# Fitting a helical minibinder to a serine/threonine phosphatase

A site that mixes exposed hydrocarbon with charged and polar groups poses a double problem: a binder has to cover the nonpolar surface while leaving the polar groups either water or a partner. The site on this serine/threonine-protein phosphatase from Actinomycetes is of that kind, and the binder is a helical miniprotein of 94 residues.

Target sequence, which may be one domain of the protein: MSPLRIEVRAGAATHAGNLRSENQDAHLINPPVFLVADGMGGHASGREASELVAMAFDHRRWGQWVTPTTLKDATAAAAAAVGDLGRRVSGAPGSTLTGAGLAVHDDEPCWLIFNIGDSRTYLLRDEELEQVTVDHSQRQALMDAGLTSTAAAASAKRNVITQAIGGGLATDPELDLWMLPARPGDRVLLCSDGLSGEVSDPLIAVTLLSTPDPQAAAAALVAAAVAGAGRDNVTAVVVDAVLVEGHRSDQREWATDDTVDETTARLSGDTQPDLEVVP

Starting binder: DRERLRRIADVIRRKMERYYDLVLDLADEYRDDLDRDFFDKLRRFDRDADEFARDFRSARGNEQFEDFIPESIEFIMLLDALESELQEIERRRR

The predicted pose of the binder on its target:
Amino acid sequence: MSPLRIEVRAGAATHAGNLRSENQDAHLINPPVFLVADGMGGHASGREASELVAMAFDHRRWGQWVTPTTLKDATAAAAAAVGDLGRRVSGAPGSTLTGAGLAVHDDEPCWLIFNIGDSRTYLLRDEELEQVTVDHSQRQALMDAGLTSTAAAASAKRNVITQAIGGGLATDPELDLWMLPARPGDRVLLCSDGLSGEVSDPLIAVTLLSTPDPQAAAAALVAAAVAGAGRDNVTAVVVDAVLVEGHRSDQREWATDDTVDETTARLSGDTQPDLEVVP
Amino acid sequence: DRERLRRIADVIRRKMERYYDLVLDLADEYRDDLDRDFFDKLRRFDRDADEFARDFRSARGNEQFEDFIPESIEFIMLLDALESELQEIERRRR
């Protein structure tokens, strides 16, 4: 049997927070797909929107693997459902979307990460936490224009997003995609901004490192956000790659035995994960 | 097991130290706008972090390493608070 395989363990936690009367976040654990959706809109319409997003992904028959095409189709279905809701209710219902899928690219098992909005997906690998997704937010736009992270945080209003599913924004939001080779021991975190807005990246990293069980890790992250100000709904999904069959060796692993003659290994290890999008 | 816990605690300690160095670099950038209260907090952090590092190096038994993880988290929360103060100073510069 030619074995491309990713075996995962996952856990999730969600909480309305200390200030909100309702939890408008939704999440999904349905291998090969995992997601968090942060609902927005008046009263209950945000919860309905995020639930419609989760349902659009849950109602599909995925098989073993996702593809860029099947994720785009599910996103289009989610957008249609939220659009229908928006025609029936006031309040401009909408939702973010951040997620991970198990995929194959160039005969290698991969994470296929996808995003619309300011919910986030992080990868913990080799004891380093990196944000994979790029926020669709005013803060991110300022950083892209050259401000430091500190200056952008000082200048941007929190909670201003620039793309979403529905919400009175652009009719066809762009689904961002990242294809990343998967490795044994990878830990993926999906979260709404109620987590990343309350818990710093260093604190996220140490919580994930110190909590081996993915359910306990998700619960610990949500508890940390609630123990702080807890201003918003907070949701975390943690997905561990416990077995990855068919992965290719890192060139860095080869080079540690003798000499380094491969420049591409340096690039893959130095920066944020590179995006490779298959149309 | 004891070896895995020691390794994880040491990784977390090194991340805390790296974060502290980043906060120091940011504080230097805003040096002229910082007040005495900020510098008092930073000196207190530095003393407490030095003591923590010495205690970690002398640690024995699993219970001590289990305690170091929550302690490291407390230090990271203090660094978060200091970084937030720097963000507020940048807001006032405008």

On the target, P202, L203, A205, V206 and L209 form a nonpolar helical patch flanked by S200 and S210. Beside it lie the acidic E127 and E128, and a separate helix presents T150, A151 and A154.

The starting binder covers the patch with I12 and Y19 from helix 1 and with I73 and I76 from helix 3. Its R7, K15 and R18 form salt bridges with the acidic pair, its D80 hydrogen-bonds to target S200, and the end of helix 3 rests against target T150 and A154.

Every structure and every effect on binding described here comes from calculation, not experiment. Each step mutates the best design so far and is judged against it.

## Step 1: R4Q and I12G

Together, R4Q and I12G in helix 1 are predicted to weaken binding. Binder I12 lies against target V206, which glycine hardly reaches, and Q4 loses the faint contact of R4 with target P212. Glycine both removes nonpolar surface and tends to loosen helices, so it is the likelier cause, though the mutations are not separated. Neither is kept.

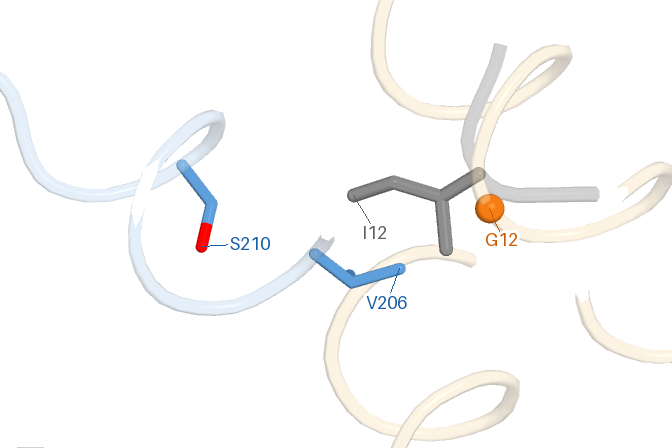
The I12G mutation, with the old residue in gray, the new one in orange and target V206 and S210 in blue. Each close-up shows one of several predicted models, with close polar atoms joined by dashes; only those that persist from model to model count as bonds in the text.

## Step 2: V11A and Q87E

V11A in helix 1 and Q87E in helix 3 are predicted to be tolerated, with no clear gain. Alanine preserves valine's contact with target E127. Glutamate trades the packing of Q87 against target T150 for glancing contacts with R139, T150, A153 and A154. New contacts elsewhere, including a hydrogen bond from binder R94 to target S155, bring no net benefit, and the starting design stays.

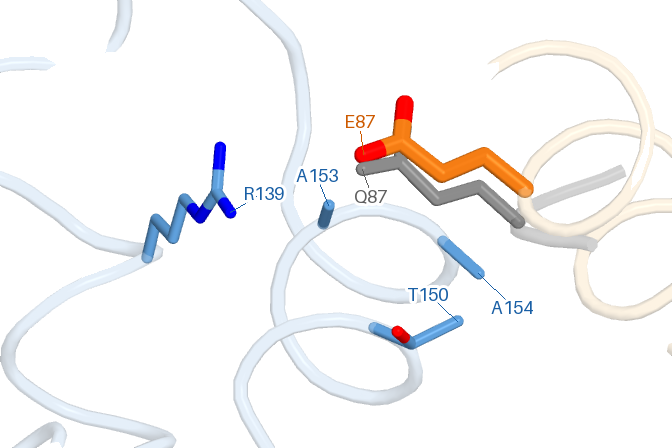
Q87E beside target R139, T150, A153 and A154.

## Step 3: I69K and D80Y

The helix 3 pair I69K and D80Y is strongly disfavored by the calculation and is dropped. Beforehand, binder I69 grazes target S210 and D80 hydrogen-bonds to target S200; afterward, the binder cannot be placed reliably. A bulky ring may spoil the hydrogen bond, or a lysine charge may sit poorly beside the nonpolar patch.

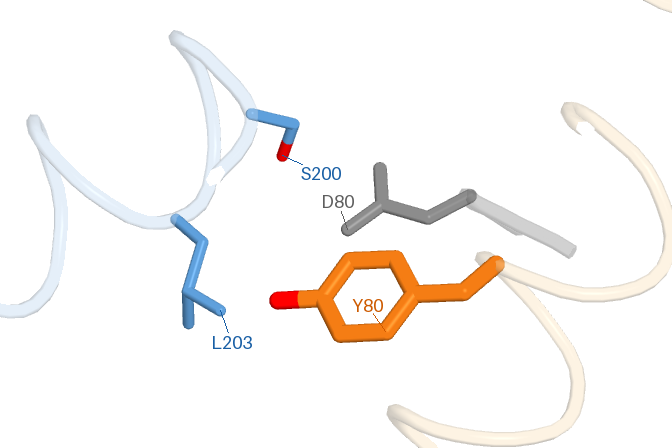
D80Y near target S200 and L203, with the variant laid onto the earlier design's pose.

## Step 4: I12F and R91Y

Combining I12F in helix 1 with R91Y in helix 3 is predicted to impair binding severely. F12 reaches beyond target V206 to L209 and S210, Y91 loses arginine's contact with target A154, and the binder shifts. The larger ring at position 12 may wedge the partners out of alignment, so touching more residues need not mean a better fit. Both mutations are discarded.

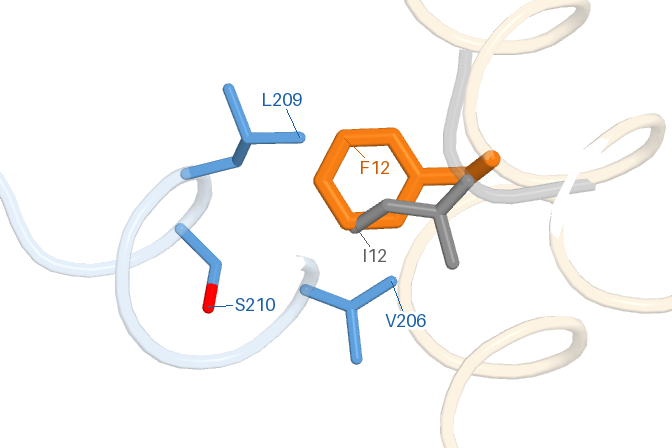
I12F with target V206, L209 and S210.

## Step 5: I8L and L86Q

With I8L in helix 1 and L86Q in helix 3, the binder greatly underperforms in silico, and the starting design stands. I8 only brushes target L209 and S210, L86 has no stable partner on the target, and the variant yields no dependable complex. These sparse contacts do not explain so large a loss.

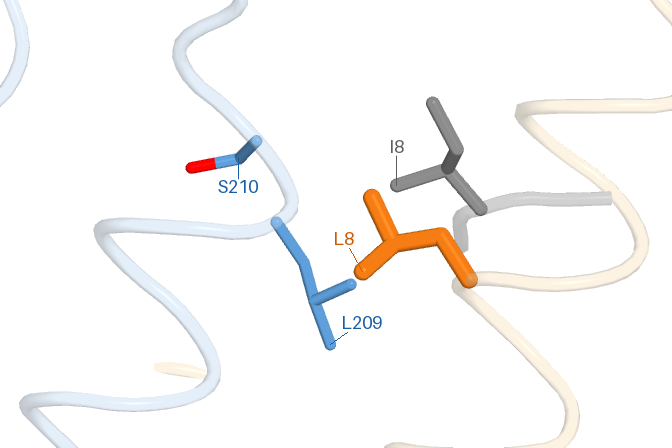
I8L next to target L209 and S210.

## Step 6: V11N and L26I

V11N and L26I, both in helix 1, are predicted to be highly damaging and are not retained. V11 rests against target E127 and L26 skims target T150, but the variant's placement is too uncertain to assign contacts. Asparagine is a poor helix former, and isoleucine branches closer to the backbone than leucine, so either might disturb this helix.

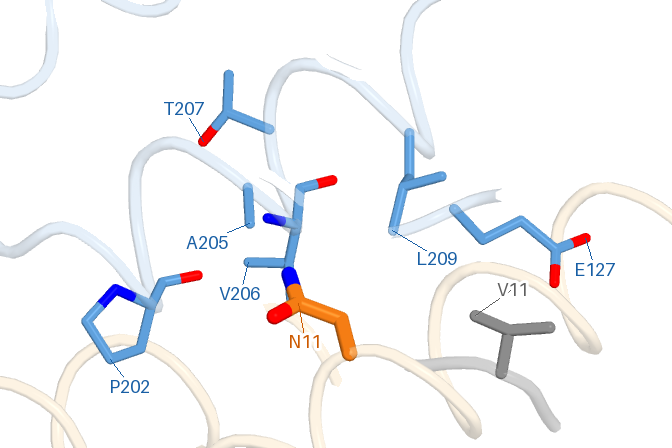
V11N laid onto the earlier design's pose, among target residues including E127, V206 and L209.

## Step 7: K15I

The single mutation K15I in helix 1 is predicted to strengthen binding. Lysine makes a salt bridge with target E128, a hydrogen bond to the backbone of E127 and a contact with L209. Isoleucine gives these up and settles against target P202 and V206 as the binder shifts.

Exposed polar interactions compete with water and often yield little net energy, so burying a compact hydrocarbon against the patch is plausibly the better trade. The K15I variant becomes the best design so far.

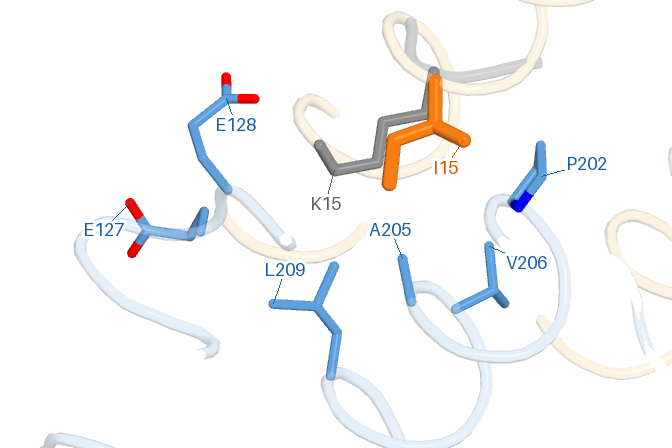
K15I with target E127, E128, P202, A205, V206 and L209.

## Step 8: I15Y and E90L

I15Y in helix 1, paired with E90L in helix 3, is disfavored by the calculation. Tyrosine hydrogen-bonds to the target backbone at E127 and L129 and lies against A205, V206 and L209, but leaves P202. L90 keeps only a trace of glutamate's packing against target A151 and A154.

Although contacts form around target T150, binder I69 and I73 lose target S210 and L203, respectively. The new hydrogen bonds may not repay the lost packing. I15 and E90 remain.

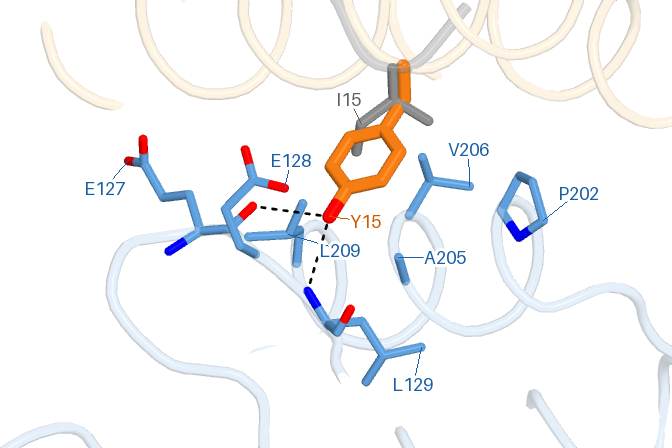
I15Y among target residues including E127, L129, P202, V206 and L209.

## Step 9: R18F

On its own, R18F in helix 1 is predicted to weaken binding greatly. The salt bridge to target E128 disappears, and phenylalanine finds no lasting contact. The binder shifts, with its M77 and D80 replacing I73 against target L203. A flexible cation apparently suits this acidic edge better than a nonpolar ring, and R18 stays.

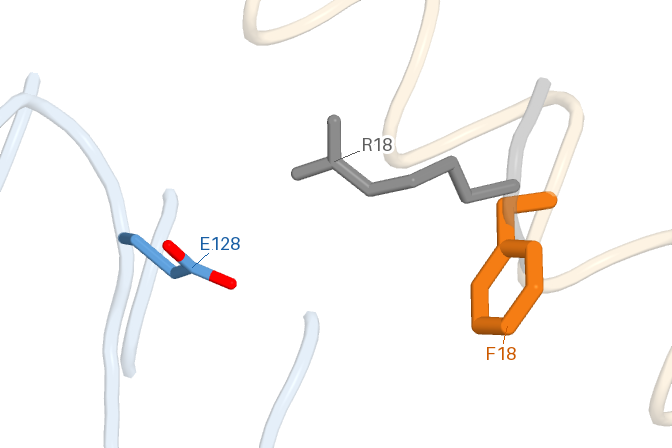
R18F and target E128.

## Step 10: Q87K

Q87K in helix 3 leaves predicted binding essentially unchanged. Glutamine's marginal contact with target T150 vanishes, and a shift of the binder rearranges its packing and brings its R91 near the like-charged target R158. Since variants with either charge at position 87 are tolerated, this side chain probably contributes little. The mutation is not carried forward.

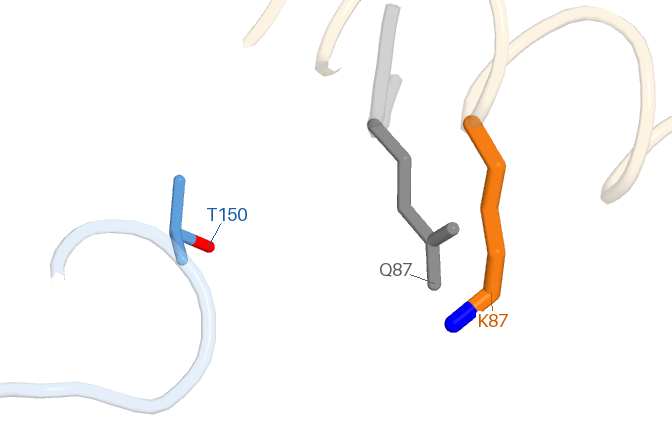
Q87K near target T150.

## Step 11: D80I and R91K

D80I and R91K in helix 3 are predicted to be very damaging. The binder adopts a different pose, in which I80 meets target V199, L203 and A224 and the hydrogen bond to S200 is gone. Position 91 moves from the fringe of target A153 and A154 to the positively charged R231.

Both variants lacking D80 fare very poorly, suggesting that its directional hydrogen bond helps align the helix, although each carries a second mutation. This pair is set aside.

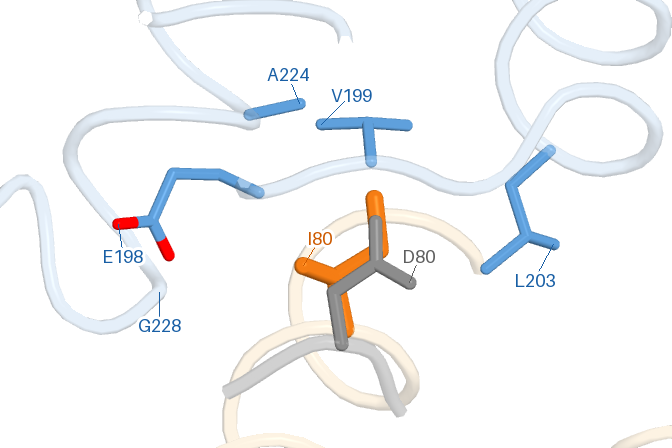
D80I with target E198, V199, L203, A224 and G228, the old binder laid onto the new pose.

## Step 12: L5R and V11A

The helix 1 mutations L5R and V11A are predicted to improve binding, and both join K15I. Neither leucine nor arginine at position 5 holds a contact with the target, and A11 rests against target E127 as valine does, so the contacts leave the gain unexplained. Alanine's helical preference or extra positive charge on the helix facing the acidic pair might help. V11A brings no gain alongside Q87E in step 2, and neither mutation can be credited alone.

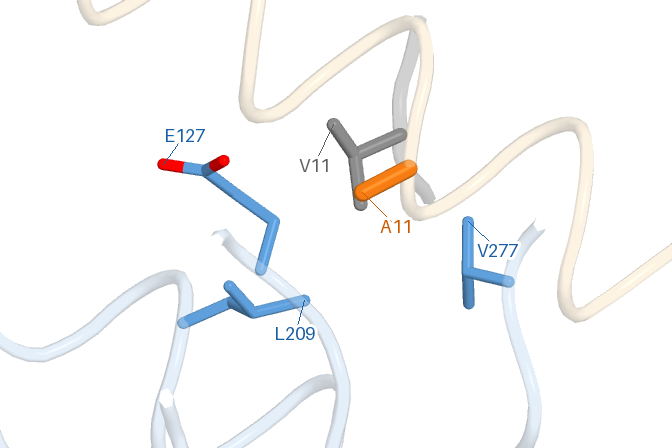
V11A with target E127, L209 and V277.

## Step 13: R18V and L26P

A variant carrying R18V and L26P in helix 1 underperforms by a wide margin in silico and is rejected. In the model of the best design so far, R18 has no persistent target contact and L26 just reaches target T150. The variant has no trustworthy bound structure. Proline, lacking a backbone NH, may break the helix, while step 9 suggests that losing R18 could also be costly.

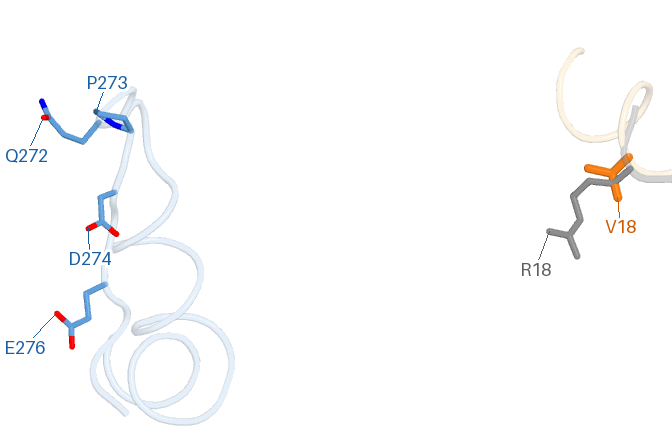
R18V with target Q272, P273, D274 and E276.

## Step 14: R7E and E90H

R7E in helix 1 and E90H in helix 3 are together about neutral in the calculation. Reversing the charge at position 7 turns a salt bridge with target E127 into a close approach of two acids. Histidine keeps glutamate's contact with target A154, exchanges T150 for A151 and hydrogen-bonds to S155. A loss and a gain may cancel, or both may be small. Neither mutation is adopted.

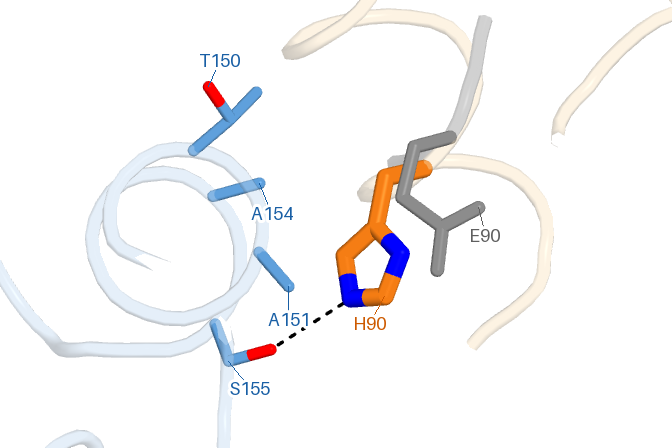
E90H beside target T150, A151, A154 and S155.

## Step 15: I69F

I69F in helix 3 is predicted to impair binding. Both side chains lie against target S210, so the ring gains no new partner, and the contacts alone do not account for the loss. Isoleucine, which is retained, may simply fit this edge of the patch better.

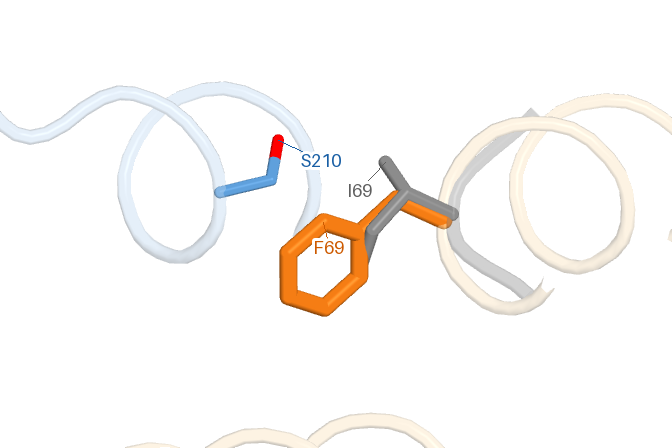
I69F against target S210.

## Step 16: D50E and F75L

D50E in helix 2 and F75L in helix 3 are favored by the calculation, and both are kept. Neither position makes a sustained contact with the target before or after mutation. Any benefit is presumably indirect, perhaps through the packing of the binder's own helices, and cannot be assigned to either mutation.

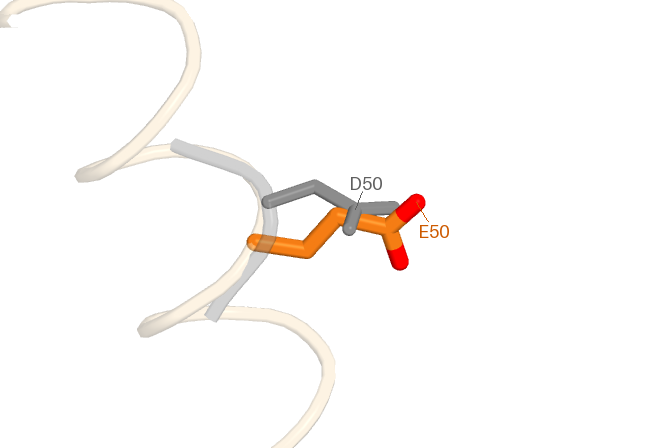
D50E, with the old binder laid onto the new pose and no target residue close enough to be drawn.

## The design with L5R, V11A, K15I, D50E and F75L

The best design overall carries these five mutations. It far outperforms the starting binder in silico, and its interface is predicted with confidence.

Final binder: DRERRRRIADAIRRIMERYYDLVLDLADEYRDDLDRDFFDKLRRFDRDAEEFARDFRSARGNEQFEDFIPESIELIMLLDALESELQEIERRRR

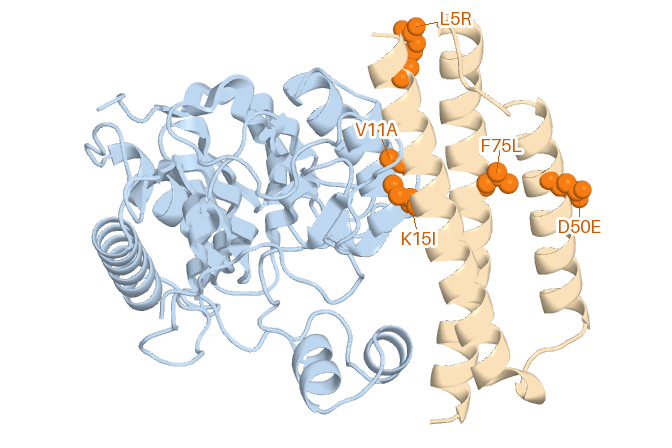
The whole final complex, with the target in pale blue, the binder in pale orange and side chains that differ from the start as orange spheres.

## What this target asks of a binder

The predictions favor compact aliphatic side chains over the target's P202, L203 and V206. Binder I12, I15, I73 and I76 form this core with Y19, bordered by I8 on target L209 and I69 on S210. The clearest evidence is at position 15, where isoleucine is predicted to bind better than a salt-bridged lysine. The roles of Y19, I73 and I76 rest on modelled contacts alone.

Around the core, the predictions favor complementary polar groups: binder R14 and R18 facing target E128, R7 facing E127, and D80 hydrogen-bonded to S200. R18 and probably D80 are worth preserving, whereas R7 appears more negotiable. Alanine suffices at binder position 11, and positions 87 and 90, near target T150 and A154, accept some polar variation.

The calculations argue against phenylalanine at binder positions 18 and 69. With less certainty, because the mutations come in pairs, they also discourage aromatic rings at 12 and 15, glycine at 12, asparagine at 11, proline within helix 1 and large hydrophobic residues at 80.